Scientist: The target is a bacterial RelE/ParE family toxin from a type II toxin-antitoxin system.

Target sequence: MAAGEVKRHEGRQAATEVTEVIAQTSMTRIVVTRNALADIERLVDFLAPALAVESSRTAGLIANGLEILATHPAVGRPVQKNLRELVISRGATGYVALYRFDANADIAVILALRHQREAGYSPH

Starting minibinder: MEEEIEEAKEMIEEVRENKDSDEFEELIKELVEKIEEVKEKPEEVEASSRKEIQELAELIAMLPILRGGLRKKDYESVVEVFDEYLEN

Here is the predicted structure of the unmutated complex.
Amino acid sequence: MAAGEVKRHEGRQAATEVTEVIAQTSMTRIVVTRNALADIERLVDFLAPALAVESSRTAGLIANGLEILATHPAVGRPVQKNLRELVISRGATGYVALYRFDANADIAVILALRHQREAGYSPH
Amino acid sequence: MEEEIEEAKEMIEEVRENKDSDEFEELIKELVEKIEEVKEKPEEVEASSRKEIQELAELIAMLPILRGGLRKKDYESVVEVFDEYLEN
Repeated sequence: MAAGEVKRHEGRQAATEVTEVIAQTSMTRIVVTRNALADIERLVDFLAPALAVESSRTAGLIANGLEILATHPAVGRPVQKNLRELVISRGATGYVALYRFDANADIAVILALRHQREAGYSPH
Repeated sequence: MEEEIEEAKEMIEEVRENKDSDEFEELIKELVEKIEEVKEKPEEVEASSRKEIQELAELIAMLPILRGGLRKKDYESVVEVFDEYLEN
């Protein structure tokens, strides 16, 4: 995993290895919005009375599920102009990430998260 | 964002070390305020690494457990979530 710096508009800053540069140019950046973070809190609270272990596992499941967007940012189902949904599953329980993929900037922006059984996304 | 996450982690370690202190409840309240500040930063949160995304998500996910623990006086669950977070 070759996580790049957030400052990405300056091209190849401080590239020290060919492998690092190649991984950076081949990996889509994942941006998590404040709204999506608030959704994580809400989703854990939905598990009330959640056990501490279950809250950590839920957060980890979501974070791990987003990882595919770094290599396959268009994998999510198109739902509207430039909006896609990625299903993140754990057994019979699943979550859905609403995201936008900006191919020009090579960024996947996570806009919201919901439980698969919810009717829509929460405003924040 | 790395700096804010590290600060919160250090605070979690300190609060956990004081679990038998008369001040434990107040320290939990202070930690809740710190995590809320991290969550409410005005800038867009760009996660530059998978580890940063995971740590941030786990930190945010701690809030319901901390608030529930304060409300119910369930400090065993609070310590458990600290241990889970600090182990990974």

However plausible, the structures and binding effects here are computed, not measured.

Quick check on the binder with asparagine in place of Arg50 and lysine in place of Gln54: gain, loss, or wash?

Colleague: A predicted gain, making this the running best. On helix 3, position 50 gives up a hydrogen bond to target Asn64 and a salt bridge to Glu67, while Lys54 reaches target Gly60 as well as Ala63. That extra packing may help, but neither edit is isolated.

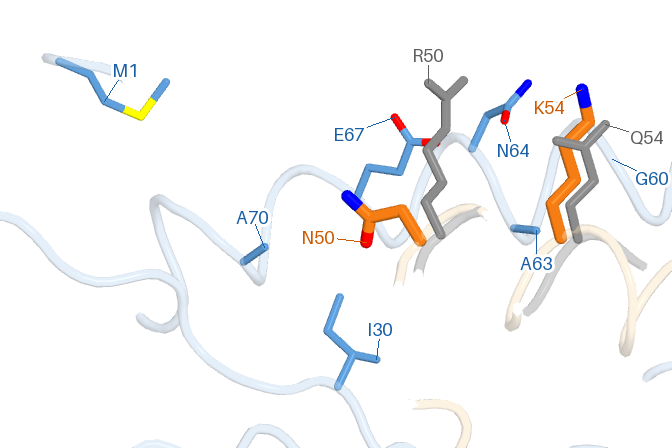
Asparagine in place of Arg50 and lysine in place of Gln54, old side chains gray and new orange, with target Gly60, Ala63, Asn64 and Glu67 blue. Each close-up shows one of several predicted models, with close polar atoms joined by dashes; only those that persist from model to model count as bonds in the text.

Scientist: Do asparagine in place of Glu40 and valine in place of Ile60 damage the interface?

Colleague: No, binding likely holds, and the running best stays. Position 40 still grazes target Arg34, and the smaller valine preserves contact with target Leu37 and Glu41.

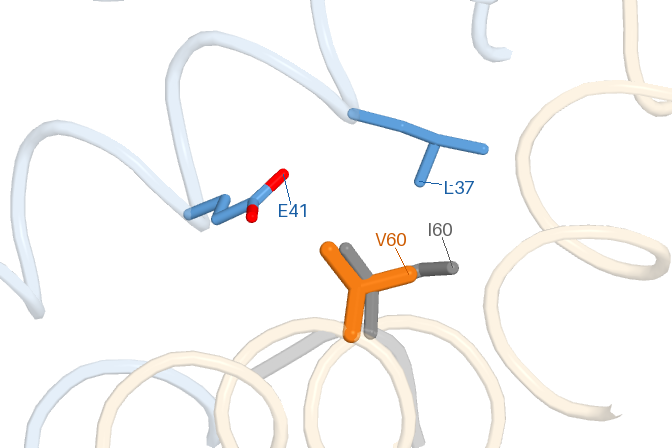
Valine in place of Ile60, beside target Leu37 and Glu41.

Scientist: Say whether lysine in place of Glu43, tyrosine in place of Leu56 and leucine in place of Ile65 hurt or help.

Colleague: They hurt predicted binding badly. Lys43 gains a backbone hydrogen bond to target Arg34, but binder Ile53 and Ile60 lose packing. The reshaped side chains may unseat helix 3.

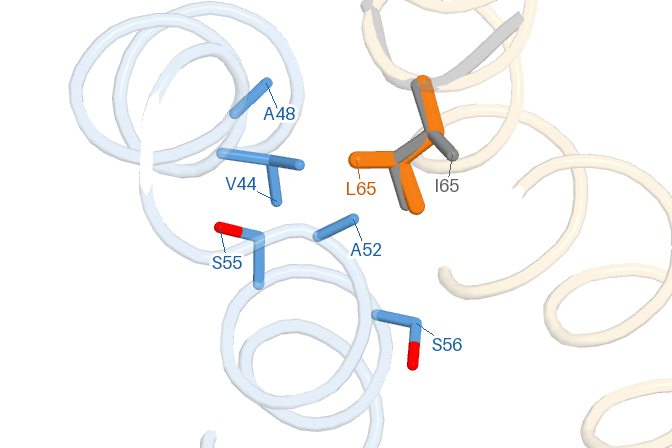
Leucine in place of Ile65, near target Val44, Ala48, Ser55 and Ser56.

Scientist: What's the likely effect of glutamine in place of Glu44, glutamate in place of Lys54 and methionine in place of Leu56?

Colleague: Likely a large loss, although Gln44 settles against target Val31 and Thr33. Positions 54 and 56 keep their partners, while binder Glu58 and Val81 each lose one. Charge reversal at 54 might contribute.

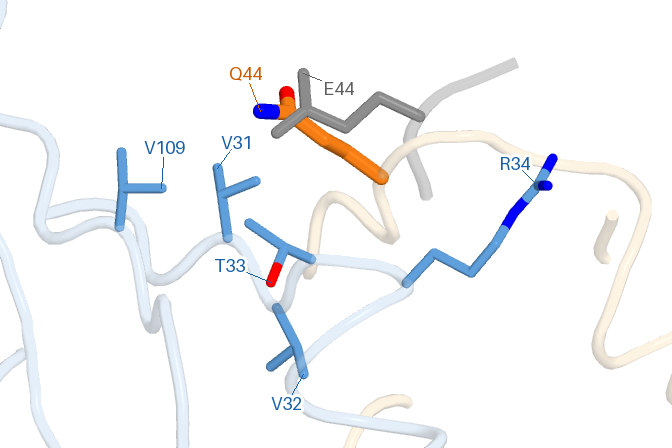
Glutamine in place of Glu44, beside target Val31 and Thr33.

Scientist: Will tryptophan in place of Asn50 and leucine in place of Lys72 make the binder engage more strongly?

Colleague: No, far less strongly, by prediction. Tryptophan adds contact with target Ile30 and Leu66, but leucine cannot make lysine's hydrogen bond to the target's Pro49 backbone. That loss, or tryptophan's bulk, may outweigh the added packing.

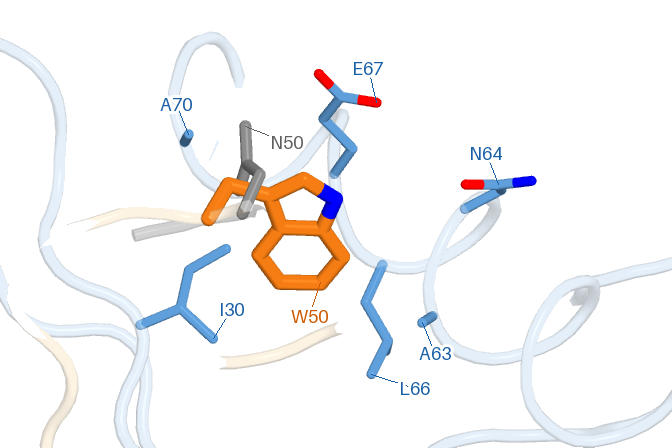
Tryptophan in place of Asn50, near target Ile30, Leu66 and Glu67.

Scientist: Aspartate in place of Ala47 and lysine in place of Glu58: gain, loss, or wash?

Colleague: A predicted loss. Loop position 47 loses its faint contact with target Ile30, and Lys58 only skims target Ala59, where glutamate rests against both Ala59 and Gly60.

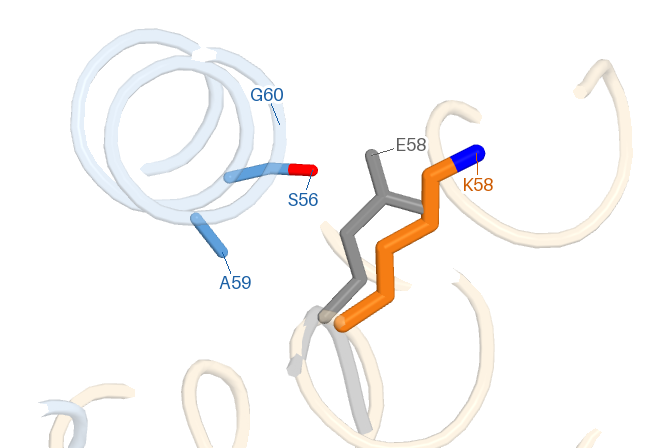
Lysine in place of Glu58, near target Ala59 and Gly60.

Scientist: Can you tell me whether leucine in place of Lys39 and glutamate in place of Ile60 damage the interface?

Colleague: Yes, binding likely suffers severely, and no reliable bound arrangement emerges. Leucine cannot keep the salt bridge to target Glu41, and Glu60 would presumably bring negative charge against that same acid and the target's hydrophobic Leu37.

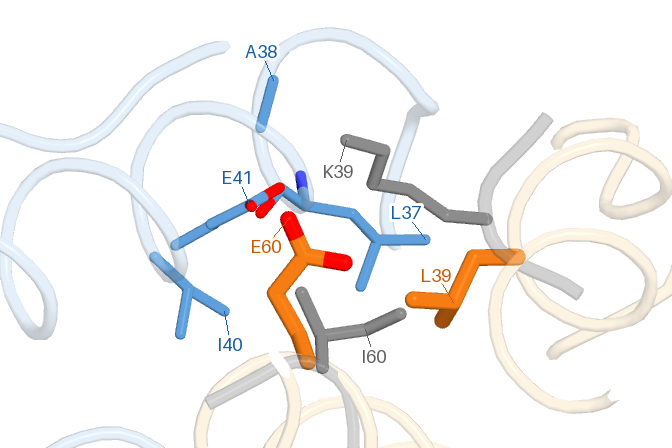
Glutamate in place of Ile60 and leucine in place of Lys39, with target Leu37 and Glu41.

Scientist: Do methionine in place of Leu56, glycine in place of Ala57 and lysine in place of Ser77 hurt or help?

Colleague: They're predicted to hurt greatly. Met56 retains target Leu37 and Lys77 leans on target Ala52, but binder Glu58, Ile65 and Val81 shed contacts. Flexible glycine may loosen helix 3.

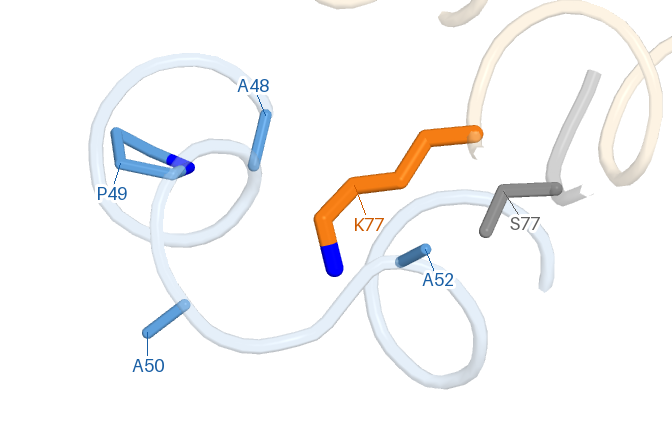
Lysine in place of Ser77, near target Pro49 and Ala52.

Scientist: What should I expect from leucine in place of Ile53, valine in place of Ile60 and glycine in place of Ala61?

Colleague: Likely a gain, and all three join the running best. Along helix 3, position 53 trades target Val32 for Leu66, position 60 keeps only target Leu37, and position 61 eases off target Val44. Leucine may fit this hydrophobic patch better, though its share is unknown.

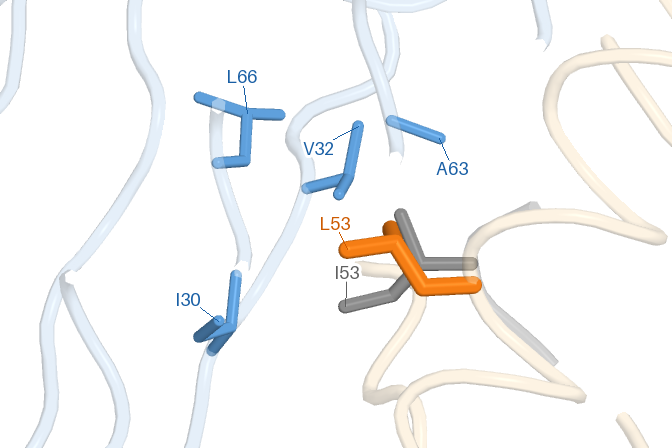
Leucine in place of Ile53, among target Ile30, Val32, Ala63 and Leu66.

Scientist: Will isoleucine in place of Val38 and tyrosine in place of Val81 strengthen binding?

Colleague: No, it's expected to weaken. Position 38 stays off the target. On helix 4, valine touches target Ala52, Val53 and Ser56, whereas tyrosine, perhaps too bulky, keeps only Ser56. The binder's strand also loses contacts.

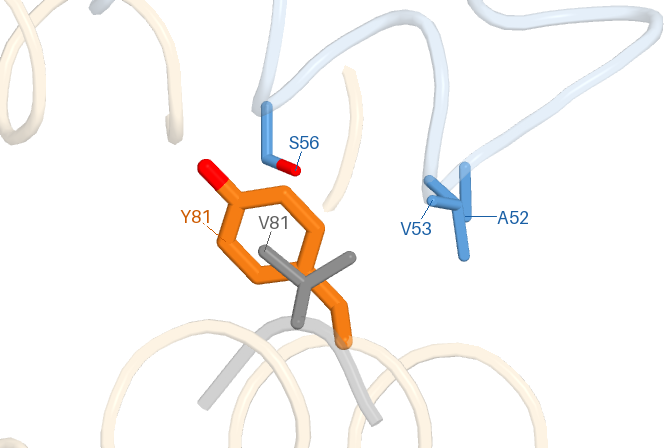
Tyrosine in place of Val81, near target Ala52, Val53 and Ser56.

Scientist: Quick check on lysine in place of Arg16 and isoleucine in place of Val60: gain, loss, or wash?

Colleague: A predicted wash, so Arg16 and Val60 stay. Position 16 has no lasting target contact, and isoleucine regains target Glu41 without evident benefit.

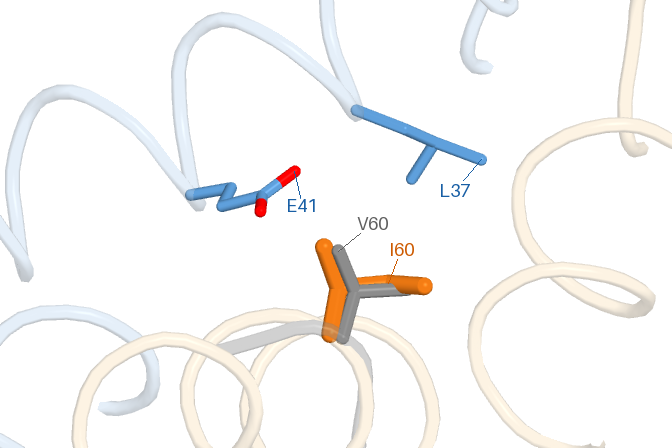
Isoleucine in place of Val60, beside target Leu37 and Glu41.

Scientist: Would histidine in place of Pro42, serine in place of Gly68 and tyrosine in place of Val81 damage the interface?

Colleague: Yes, binding likely suffers greatly. Contacts at 42 and 68 remain faint or absent, while Tyr81 again loses target Ala52 and Val53, and binder Ile65 loses packing too. Two poorer variants now cast suspicion on tyrosine.

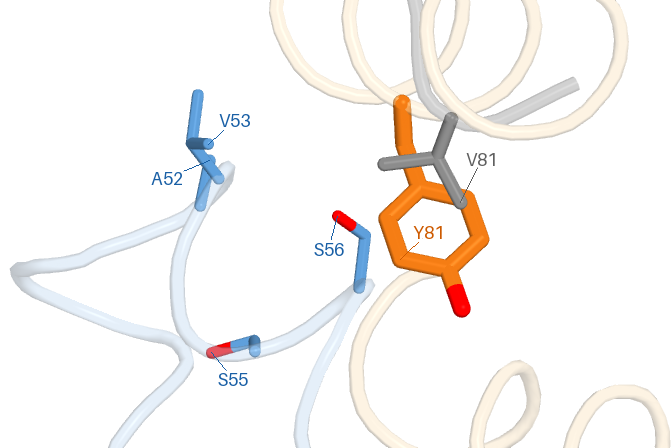
Tyrosine in place of Val81, with target Ala52, Val53, Ser55 and Ser56.

Scientist: Say whether isoleucine in place of Val45 and serine in place of Gly68 hurt or help.

Colleague: Neither, by prediction, so the running best stands. Strand position 45 bonds to target Val32 through its backbone, which either residue supplies. Position 68 still makes no steady contact.

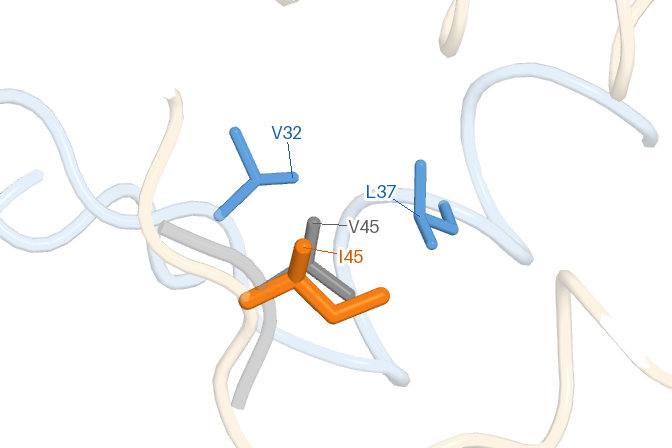
Isoleucine in place of Val45, near target Val32 and Leu37.

Scientist: What's the likely effect of threonine in place of Lys39, tryptophan in place of Glu40 and leucine in place of Ile65?

Colleague: Likely a large loss, with no dependable placement of the binder. Removing helix 2's salt bridge to target Glu41 is again a suspect, though Leu65 also appears in an earlier large loss.

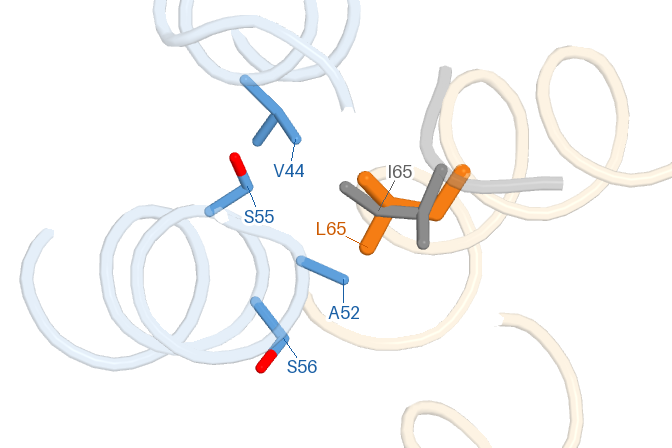
Leucine in place of Ile65, with target Val44 and Ala52.

Scientist: Will glutamine in place of both Lys41 and Pro42 give stronger engagement?

Colleague: No, much weaker in the prediction. Gln42 reaches target Leu37, but backbone hydrogen bonds vanish between position 41 and target Arg34, and between binder Val45 and target Val32. Proline's rigidity may help this loop align the strand.

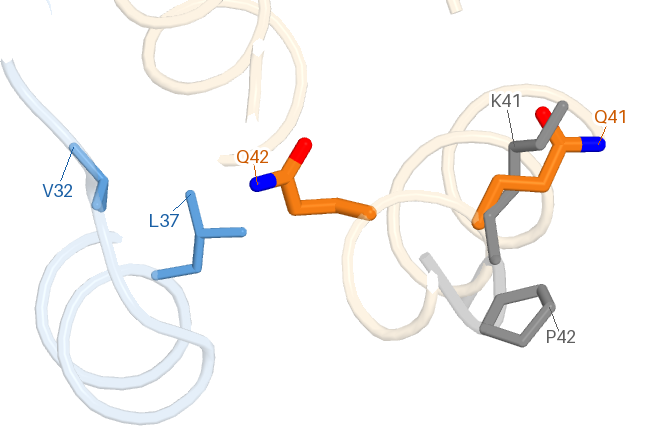
Glutamine in place of Lys41 and Pro42, near target Val32 and Leu37, with the old binder overlaid on the new pose.

Scientist: Leucine in place of Lys54 and lysine in place of Arg67: gain, loss, or wash?

Colleague: A predicted loss. Lys67 preserves the salt bridge to target Glu41, but Leu54 loses target Gly60, and the binder's strand loses bonds to target Arg29 and Val32. Lysine may suit position 54 better.

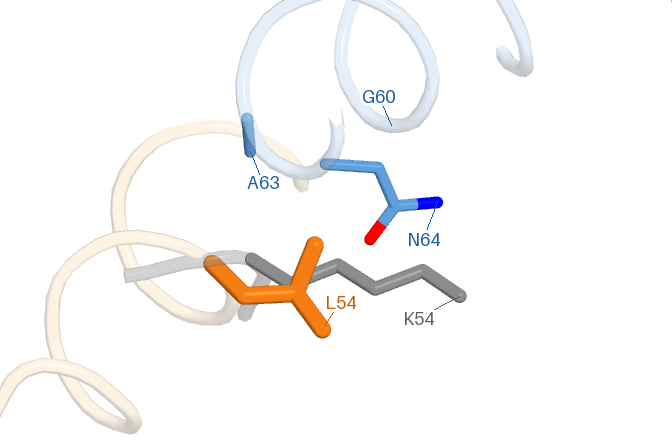
Leucine in place of Lys54, near target Gly60, Ala63 and Asn64.

Scientist: Do aspartate in place of Glu46, valine in place of Leu56 and methionine in place of Leu63 harm the interface?

Colleague: Yes, binding likely suffers. The shorter aspartate keeps the salt bridge to target Arg29 but loses packing there and on Val31. Positions 56 and 63 retain their partners, though binder Lys54 loses its own.

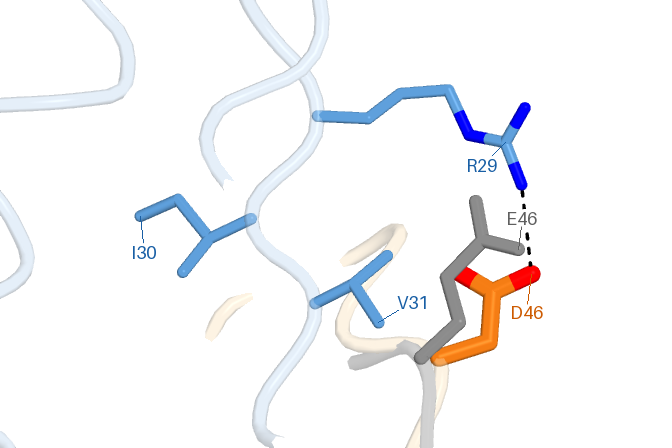
Aspartate in place of Glu46, beside target Arg29 and Val31.

Scientist: Do valine in place of Ala47 and proline in place of Asn50 hurt or help?

Colleague: They're predicted to help, and both enter the running best. Where alanine only brushes target Ile30, Val47 nestles against it and adds a backbone hydrogen bond, apparently extending the strand pairing. Pro50 still touches target Glu67 and may steady the start of helix 3. Either edit could be responsible.

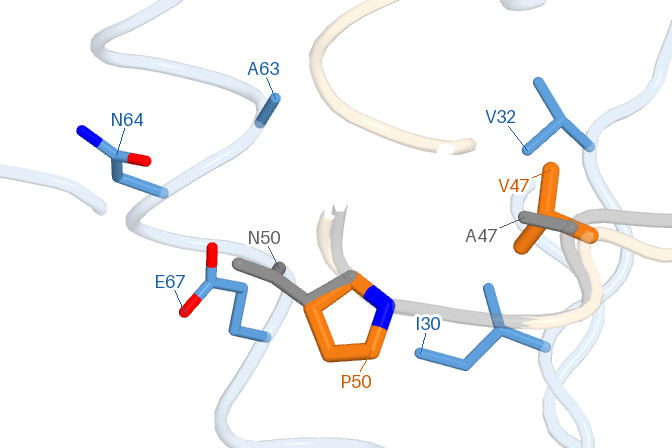
Proline in place of Asn50 and valine in place of Ala47, near target Ile30 and Glu67.

Scientist: Which design is best overall?

Colleague: That variant, with a confidently modelled interface and far better predicted binding than the start: MEEEIEEAKEMIEEVRENKDSDEFEELIKELVEKIEEVKEKPEEVEVSSPKELKELAELVGMLPILRGGLRKKDYESVVEVFDEYLEN

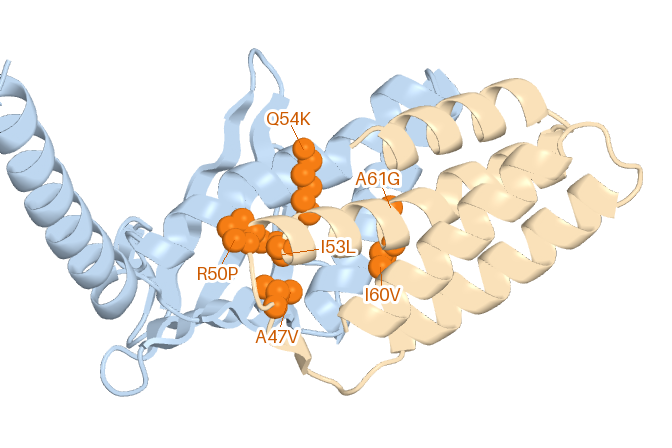
The final complex, target pale blue and binder pale orange, with side chains that differ from the start as orange spheres.

Scientist: What does this target want from a binder?

Colleague: The predictions favor backbone pairing from binder positions 41, 43, 45 and 47 to target Arg34, Val32 and Ile30. They also favor complementary charges: binder Lys39 and Arg67 at target Glu41, and binder Glu40, Glu46 and Glu84 at target Arg34, Arg29 and Arg57, respectively.

Moderately sized hydrophobic side chains supply much of the modelled packing: binder Val47 on target Ile30, Leu53 on target Leu66, Leu56 and valine or isoleucine at 60 on target Leu37, Pro64 and Ile65 on target Val44, and Val81 on target Ala52 and Val53. The binder's long Lys54 and Glu58 cover the small target residues around Gly60.

Since the edits come in groups, the cautions are inferences: avoid bulky aromatics at binder positions 50 and 81, an acid at 60, and replacing Lys39, Pro42, Lys54, Leu56 or Ile65.